The target was the histone acetyltransferase HPA2 and related acetyltransferase.

Target sequence: MSTYYFVAASERFLTHTDRLEEVFQERLYNYSRAGKPIDFWLVKNPKFLQLDTFQLMISAIPSPTASIISTDEKFIEFLKLRLEFVVKGTFESKNSNSHAILTSIE

Starting nanobody, numbered sequentially along the chain: EVQLVESGGGLVQPGGSLRLSCTASGMISSNDQMGWYRQAPGNQRELAATIINSLWKYYADSVKGRFTISRDKNTVYLQMNSLKPEDTAVYYCHLNSLDSSYLAAEYWGQGTQVTVSS

A model of the two together, with the target as the first chain:
């Protein structure tokens, strides 16, 4: 069982922002130097957003949706600050029946 | 269980080209990340290239402009052009998977030797 932190938005927004590509480039460079396994994913049409606990979040996001998820809370907090128009939350991996903490429709 | 099968390594002269391929033998998703690490004798394994959702590509500075990563379904490719002796290494295919229950796992190929020598 793992706790995941996430930001979510429309797929179009997340795949068309140069800021995110720059963040990924820098983070992957640092992970490579430190010998760390990559702990974040870009997930298109994420199943965890289909849970009842996320219905209000889904209604606020143009379809199709996408999400960046990570076990690193600080990374996701950084992404929320760097990106405009994303929502932030958390879920637990087991059973995809996650307790939702909707922390930032801001 | 996923297994990764690499091919395409070999001996080539400086300035030559090689194309590595790696096929995953199990169920993987387009959200999984695939890439190539390399390890030269006496060095730590380093990330050479990775591709995220067939959209974002990362290259180490040492290979940028010469290597091109691409993915078609379960297969990732690394086109290596303008090869240099410094590119001599064992190249490992890497899969960073996230299953439908969001359980993460890493898979590694057995490695394929690339040797760039006169």
């Amino acid at each position: 069982m793992s706790t995941y932190y996430f930001v979510a938005a429309s797929e179009r927004f997340l795949t068309h922002t140069d800021r995110l590509e720059e963040v990924f480039q820098e983070r992957l460079y640092n992970y490579s130097r430190a010998g760390k396994p990559i702990d974040f994913w870009l997930v298109k049409n994420p199943k965890f957003l289909q849970l009842d606990t996320f219905q209000l979040m889904i209604s606020a996001i143009p379809s199709p949706t996408a999400s960046i998820i990570s076990t690193d809370e600080k990374f996701i907090e950084f992404l929320k600050l760097r990106l405009e128009f994303v929502v932030k939350g958390t879920f637990e991996s087991k059973n995809s029946n996650s307790h939702a903490i909707l922390t930032s429709i801001e | 269980e996923v297994q990764l099968v690499e091919s395409g390594g070999g001996l080539v002269q400086p300035g030559g080209s090689l194309r590595l391929s790696c096929t995953a033998s199990g169920m993987i998703s387009s959200n999984d990340q695939m890439g190539w690490y390399r390890q030269a004798p006496g060095n730590q394994r380093e990330l050479a290239a990775t591709i995220i959702n067939s959209l974002w590509k990362y290259y180490a500075d040492s290979v940028k402009g010469r290597f091109t990563i691409s993915r078609d379904k379960n297969t990732v490719y690394l086109q290596m052009n303008s090869l240099k002796p410094e590119d001599t290494a064992v190249y490992y295919c890497h899969l960073n998977s996230l299953d439908s229950s969001y359980l993460a796992a890493e898979y590694w190929g057995q490695g394929t030797q690339v040797t760039v020598s006169s």

Every structure and effect described here came from a model's prediction and assessment of the interface, not from measurement.

## Mutant 1: S101G

S101, in the nanobody's CDR3, only grazed target S93 and K94. Changing it to glycine left predicted binding about the same, so the starting sequence remained the working design. G101 formed a backbone-to-backbone hydrogen bond with target K94, but any benefit may have been offset by a more flexible loop.

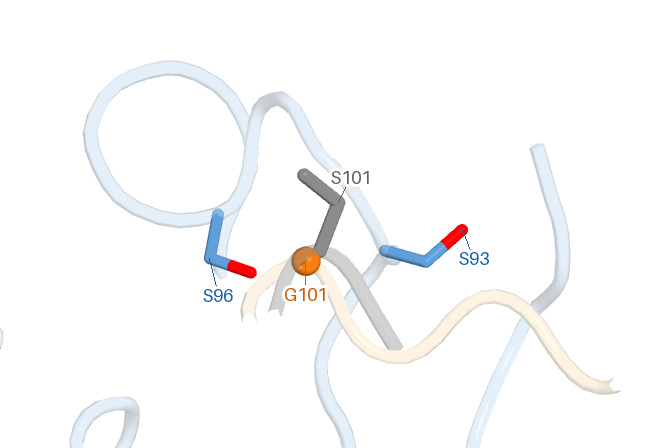
S101G near target S93 and S96, with the old side chain in gray, the new residue in orange and target residues in blue. In every panel, a dashed line is a polar contact in that particular model; only those that persist from model to model count as bonds in the text.

## Mutant 2: N31R

N31 in CDR1 lay against target V43 and hydrogen-bonded to the backbone of target K44. Arginine here was predicted to be harmless, without an advantage, and was not kept. R31 still met V43 but lost the hydrogen bond. Elsewhere, binder Q33 and I52 reached target I38 and F40, respectively, while binder L98 left target Y4. These gains and losses may have cancelled.

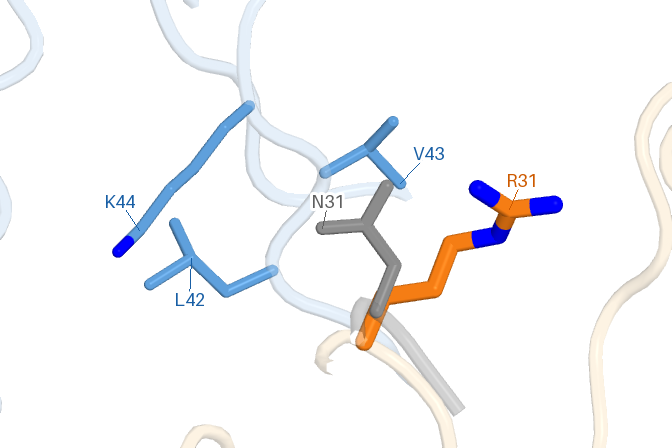
N31R with target L42, V43 and K44.

## Mutant 3: S97G/S101P

Both CDR3 serines made only faint contact, S97 with target W41 and S101 with target S93 and K94. The double mutant was predicted to bind about as well as the working design and was set aside. G97 still brushed W41, while P101 had no stable partner. The nanobody shifted: its I52 met target F24, its N53 traded packing against target L42 for K44, its L98 left target I69, and its Y102 lost a backbone hydrogen bond to target Y4. Glycine and proline probably reshaped the loop without improving the overall fit.

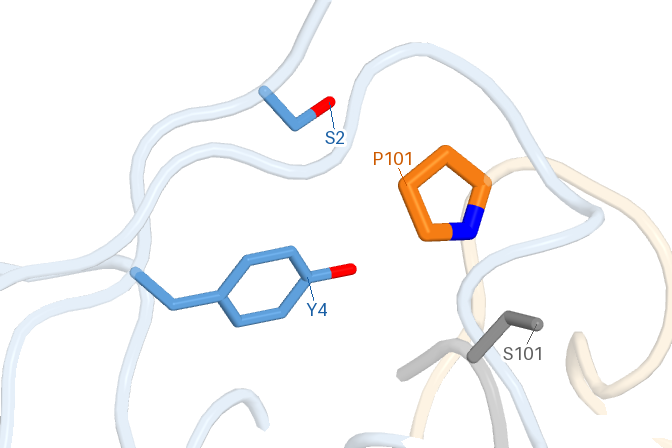
S101P with target S2 and Y4, the old binder superimposed on the new pose.

## Mutant 4: S101D

This mutation put a negative charge where binder S101 had skimmed target S93 and K94. Predicted binding was essentially unchanged, and serine stayed. D101 touched the same residues just as lightly, suggesting that its carboxylate had found no close partner.

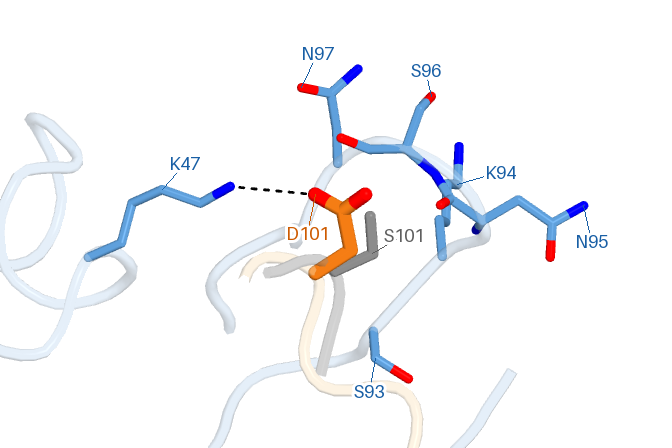
S101D beside target K47 and the stretch from S93 to N97.

## Mutant 5: S100E

S100 in CDR3 had only a glancing contact with target K47. With glutamate there, the nanobody was predicted to bind neither better nor worse, and the mutation was dropped. Despite the opposite charges, E100 made no lasting contact with the lysine and probably faced solvent. Binder L98 also lost touch with target Y4.

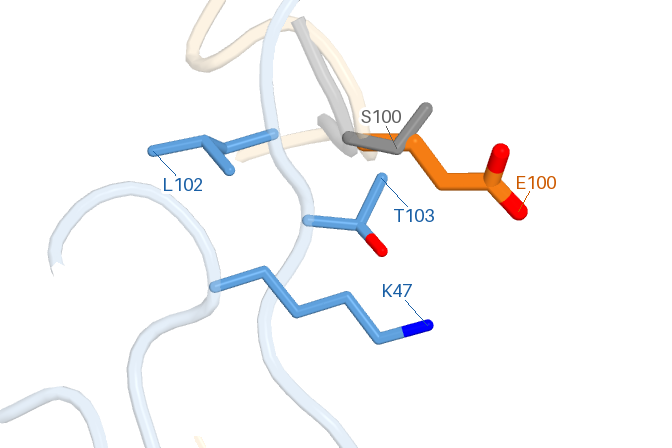
S100E with target K47, L102 and T103.

## Mutant 6: Q33N

Q33 in CDR1 hydrogen-bonded to the backbone of target F40 and leaned on target W41, both in a strand. Predicted binding was stronger with asparagine, and this mutant became the working design.

N33, one methylene shorter, kept the hydrogen bond and gave up the W41 contact. Binder T50 now rested against target L28 and I38, and binder I52 against target F40, although binder W56 lost target L20 and L42. The shorter amide may have satisfied the same backbone group while letting part of CDR2 settle closer to the hydrophobic surface.

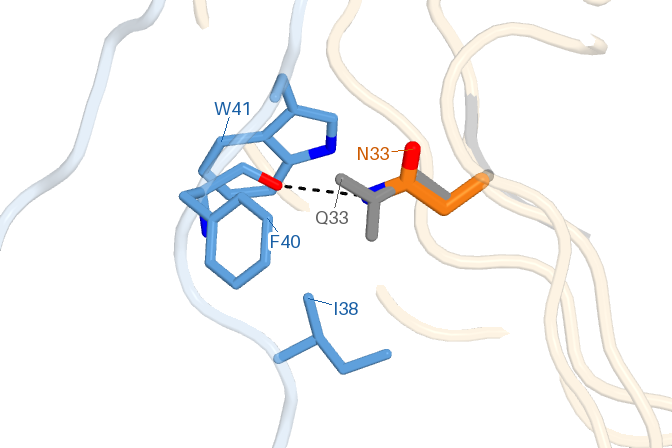
Q33N with target I38, F40 and W41.

## Mutant 7: N53S

N53 in CDR2 sat against target L42 and hydrogen-bonded to its backbone. Serine made little difference to predicted binding, so the working design carried Q33N alone. S53 preserved both interactions, suggesting that a hydroxyl could stand in for the amide. Binder I52 took over from T50 against target L28 and I38, and binder L103 met target S96.

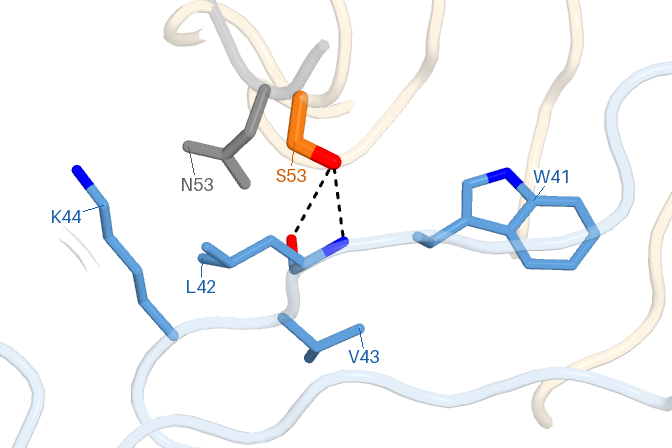
N53S along target W41, L42, V43 and K44.

## Mutant 8: L103V

L103 in CDR3 lay just within reach of target Y4 and S93. Shortening it to valine was predicted to be neutral, and leucine was retained. V103 grazed target N95, and binder I52 gained contact with target L28. The leucine had probably buried too little surface for its size to matter.

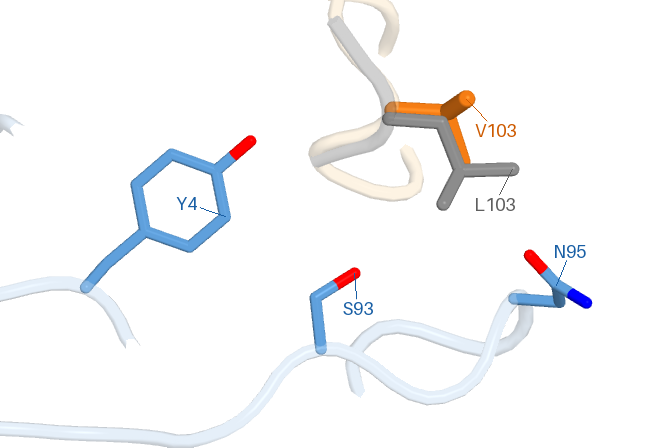
L103V near target Y4, S93 and N95.

## Mutant 9: T50L/N53G

In CDR2, T50 contacted target L28 and I38, while N53 held target L42 through packing and a hydrogen bond to its backbone. The double mutant was predicted to bind more tightly, and both mutations joined Q33N in the working design.

L50 met the same two residues, whereas G53 lost the hydrogen bond and only brushed target L42 and K44. Binder I52 reached target F24. Framework L47 gained contact with target L28 and exchanged packing against target S32 for a backbone hydrogen bond to it. Binder K57 lost its backbone hydrogen bond to target Q25. Leucine plausibly suited the nonpolar patch better than threonine, and glycine may have let the loop adjust, but neither mutation was tested alone.

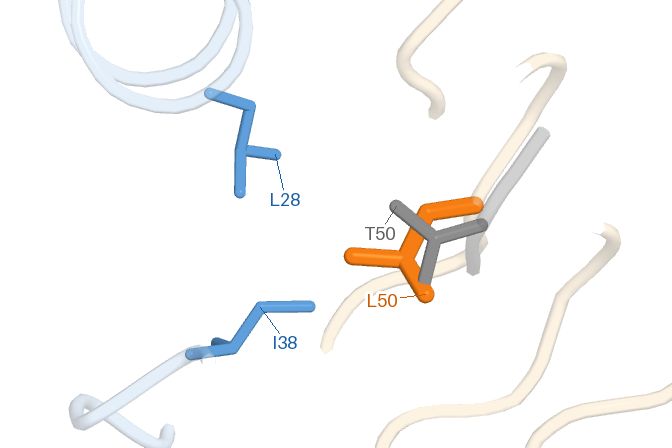
T50L against target L28 and I38.

## Mutant 10: S101D/L103D

In the working design, binder S101 now skimmed target S93, and binder L103 skimmed target H99. Introducing two aspartates had no appreciable effect on predicted binding, and neither was carried forward. D101 formed a salt bridge with target K47, D103 had no steady partner, and binder W56 lost target T17. An exposed salt bridge often barely repays the cost of displacing water, which may have applied here.

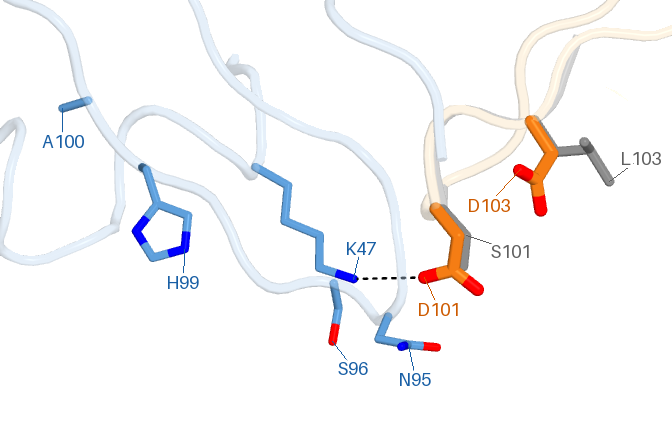
S101D/L103D with target K47, N95, S96, H99 and A100.

## Mutant 11: S100R

Binder S100, still in marginal contact with target K47, became arginine. The mutant was predicted to bind much like the working design, which stayed as it was. R100 also only grazed K47, so the like charges could probably keep apart. A backbone hydrogen bond to target Q25 passed from binder Y59 to K57, and binder W56 lost target T17.

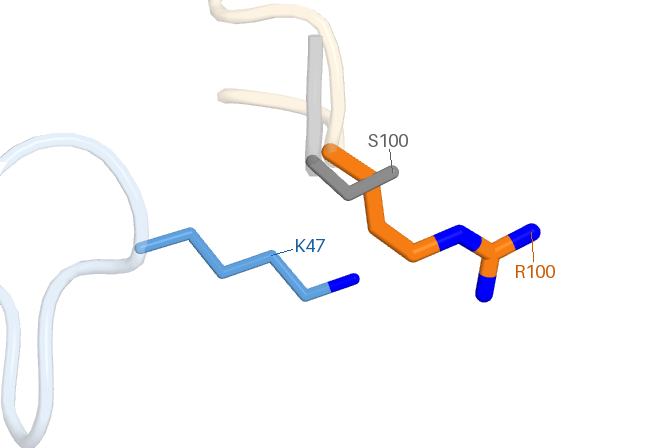
S100R beside target K47.

## Mutant 12: Y58L/N96S

Y58 in CDR2 lay across target helix residues Q25, L28 and Y29. N96 in CDR3 nestled against target I38 and W41 and hydrogen-bonded to both. Together the mutations were predicted to be harmful, and they were discarded.

L58 kept Q25 and L28 but exchanged target Y29 for F24. S96 preserved the hydrogen bonds but no longer packed against W41. Binder W56 regained target L42 while losing T17 and a hydrogen bond to the L14 backbone, and binder Y102 gained a backbone hydrogen bond to target S93. The smaller side chains may have covered the target's aromatic Y29 and W41 less well, though the pairing left each mutation's share unresolved.

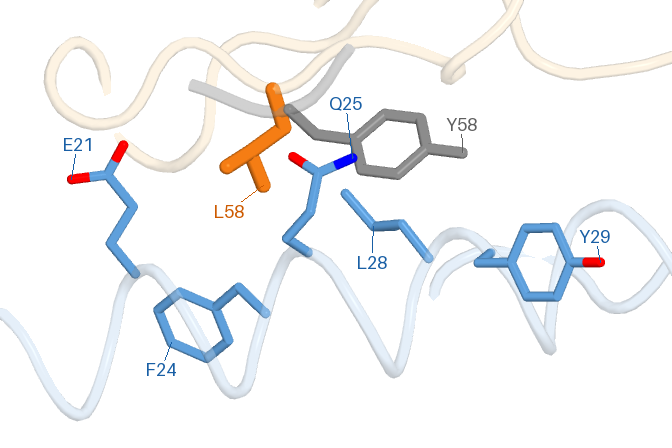
Y58L with target E21, F24, Q25, L28 and Y29.

## Mutant 13: L50Y/S101L

Binder L50 spanned target L28 and I38, and binder S101 lightly touched target S93. Predicted binding held roughly level with the two bulkier residues, and they were not adopted. Y50 retained only I38, while L101 brushed target S93 and K94. Binder N96 lost its packing against I38 and a hydrogen bond to target W41, and binder W56 lost target T17. The contacts did not explain why these losses were tolerated.

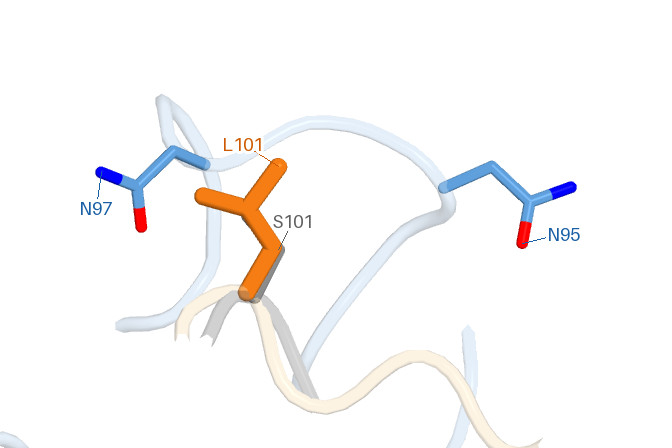
S101L near target N95 and N97.

## Mutant 14: S100N/L103M

Binder S100 and L103 had slight contacts with target K47 and H99, respectively. The pair of mutations was predicted to be harmless but brought no gain, leaving the working design unchanged. N100 stayed at the fringe of K47, and M103 grazed target N95. Both positions seemed too peripheral for these substitutions to matter.

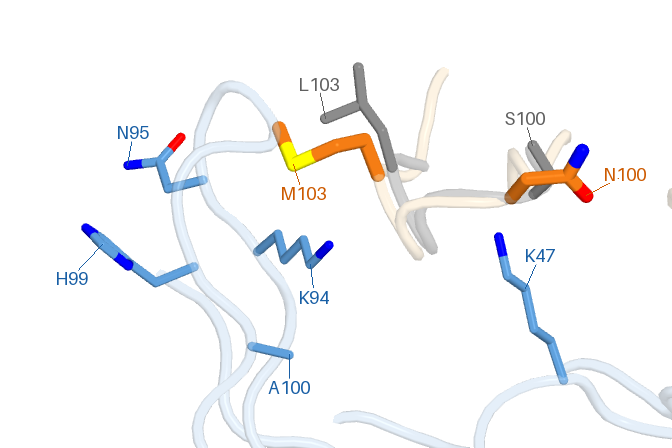
S100N/L103M with target K47, K94, N95, H99 and A100.

## Mutant 15: L55V

L55 in CDR2 rested against target T15, in a helix. The valine mutant was predicted to bind better and became the working design. V55 kept T15 and added target L42 on the neighbouring strand. Its compact, beta-branched side chain probably fitted between helix and strand more neatly than the longer leucine.

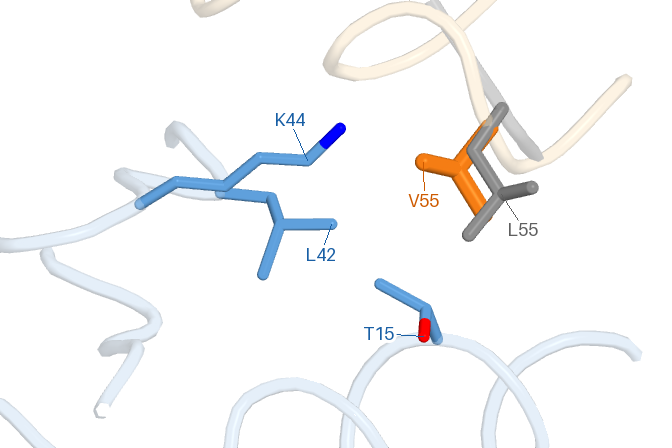
L55V with target T15, L42 and K44.

## Mutant 16: S97I

S97 in CDR3 made only a passing contact with target W41. Isoleucine left predicted binding about where it was and was not kept. I97 engaged W41 no more closely, and binder Y102 lost target I69. Since glycine had also been tolerated in a double mutant, this side chain probably contributed little to the interface.

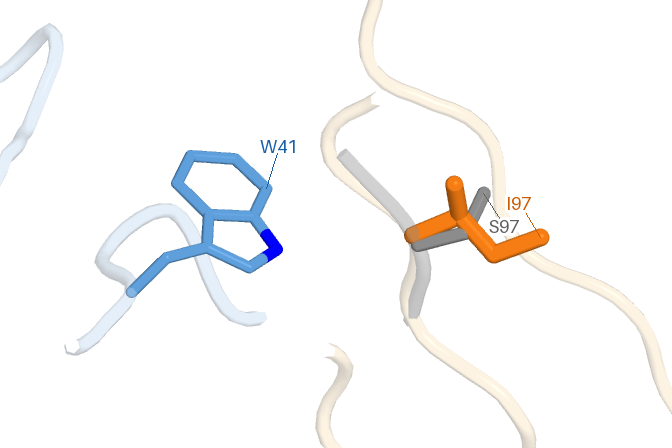
S97I beside target W41.

## The resulting design

The best design carried Q33N/T50L/N53G/L55V. Its predicted binding was far stronger than that of the starting nanobody, and its interface was modelled with confidence.

Final sequence: EVQLVESGGGLVQPGGSLRLSCTASGMISSNDNMGWYRQAPGNQRELAALIIGSVWKYYADSVKGRFTISRDKNTVYLQMNSLKPEDTAVYYCHLNSLDSSYLAAEYWGQGTQVTVSS

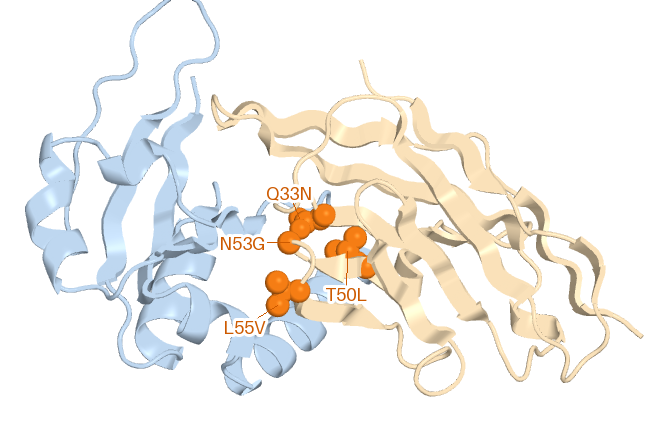
The whole final complex, with the target in pale blue, the binder in pale orange and side chains that differ from the start as orange spheres.

## What the predictions favored

The predictions favored a closely fitted, hydrophobic CDR2. Binder L50 and I52 covered the patch formed by target F24, L28, I38 and F40, with leucine at 50 favored in combination with glycine at 53. A compact valine at 55 bridged target T15 and L42. The binder's aromatic W56 and Y58 lay along the target's helical surface from L14 to Y29.

Short amides suited the target's strand and adjoining loop: binder N31, N33 and N96 hydrogen-bonded to the backbone of target K44, F40 and I38, respectively, with asparagine preferred over glutamine at 33. In CDR3, L98 and A104 covered target W41, and Y102 sat among target Y4, F48, I69 and F91. These three binder residues, like I52 and W56, were never mutated, so their importance was inferred from contacts alone.

The change to avoid was shrinking binder Y58 and N96 together, which weakened predicted binding. Changes in charge or bulk at binder positions 97, 100, 101 and 103 offered no predicted gain, even when they added a hydrogen bond or salt bridge.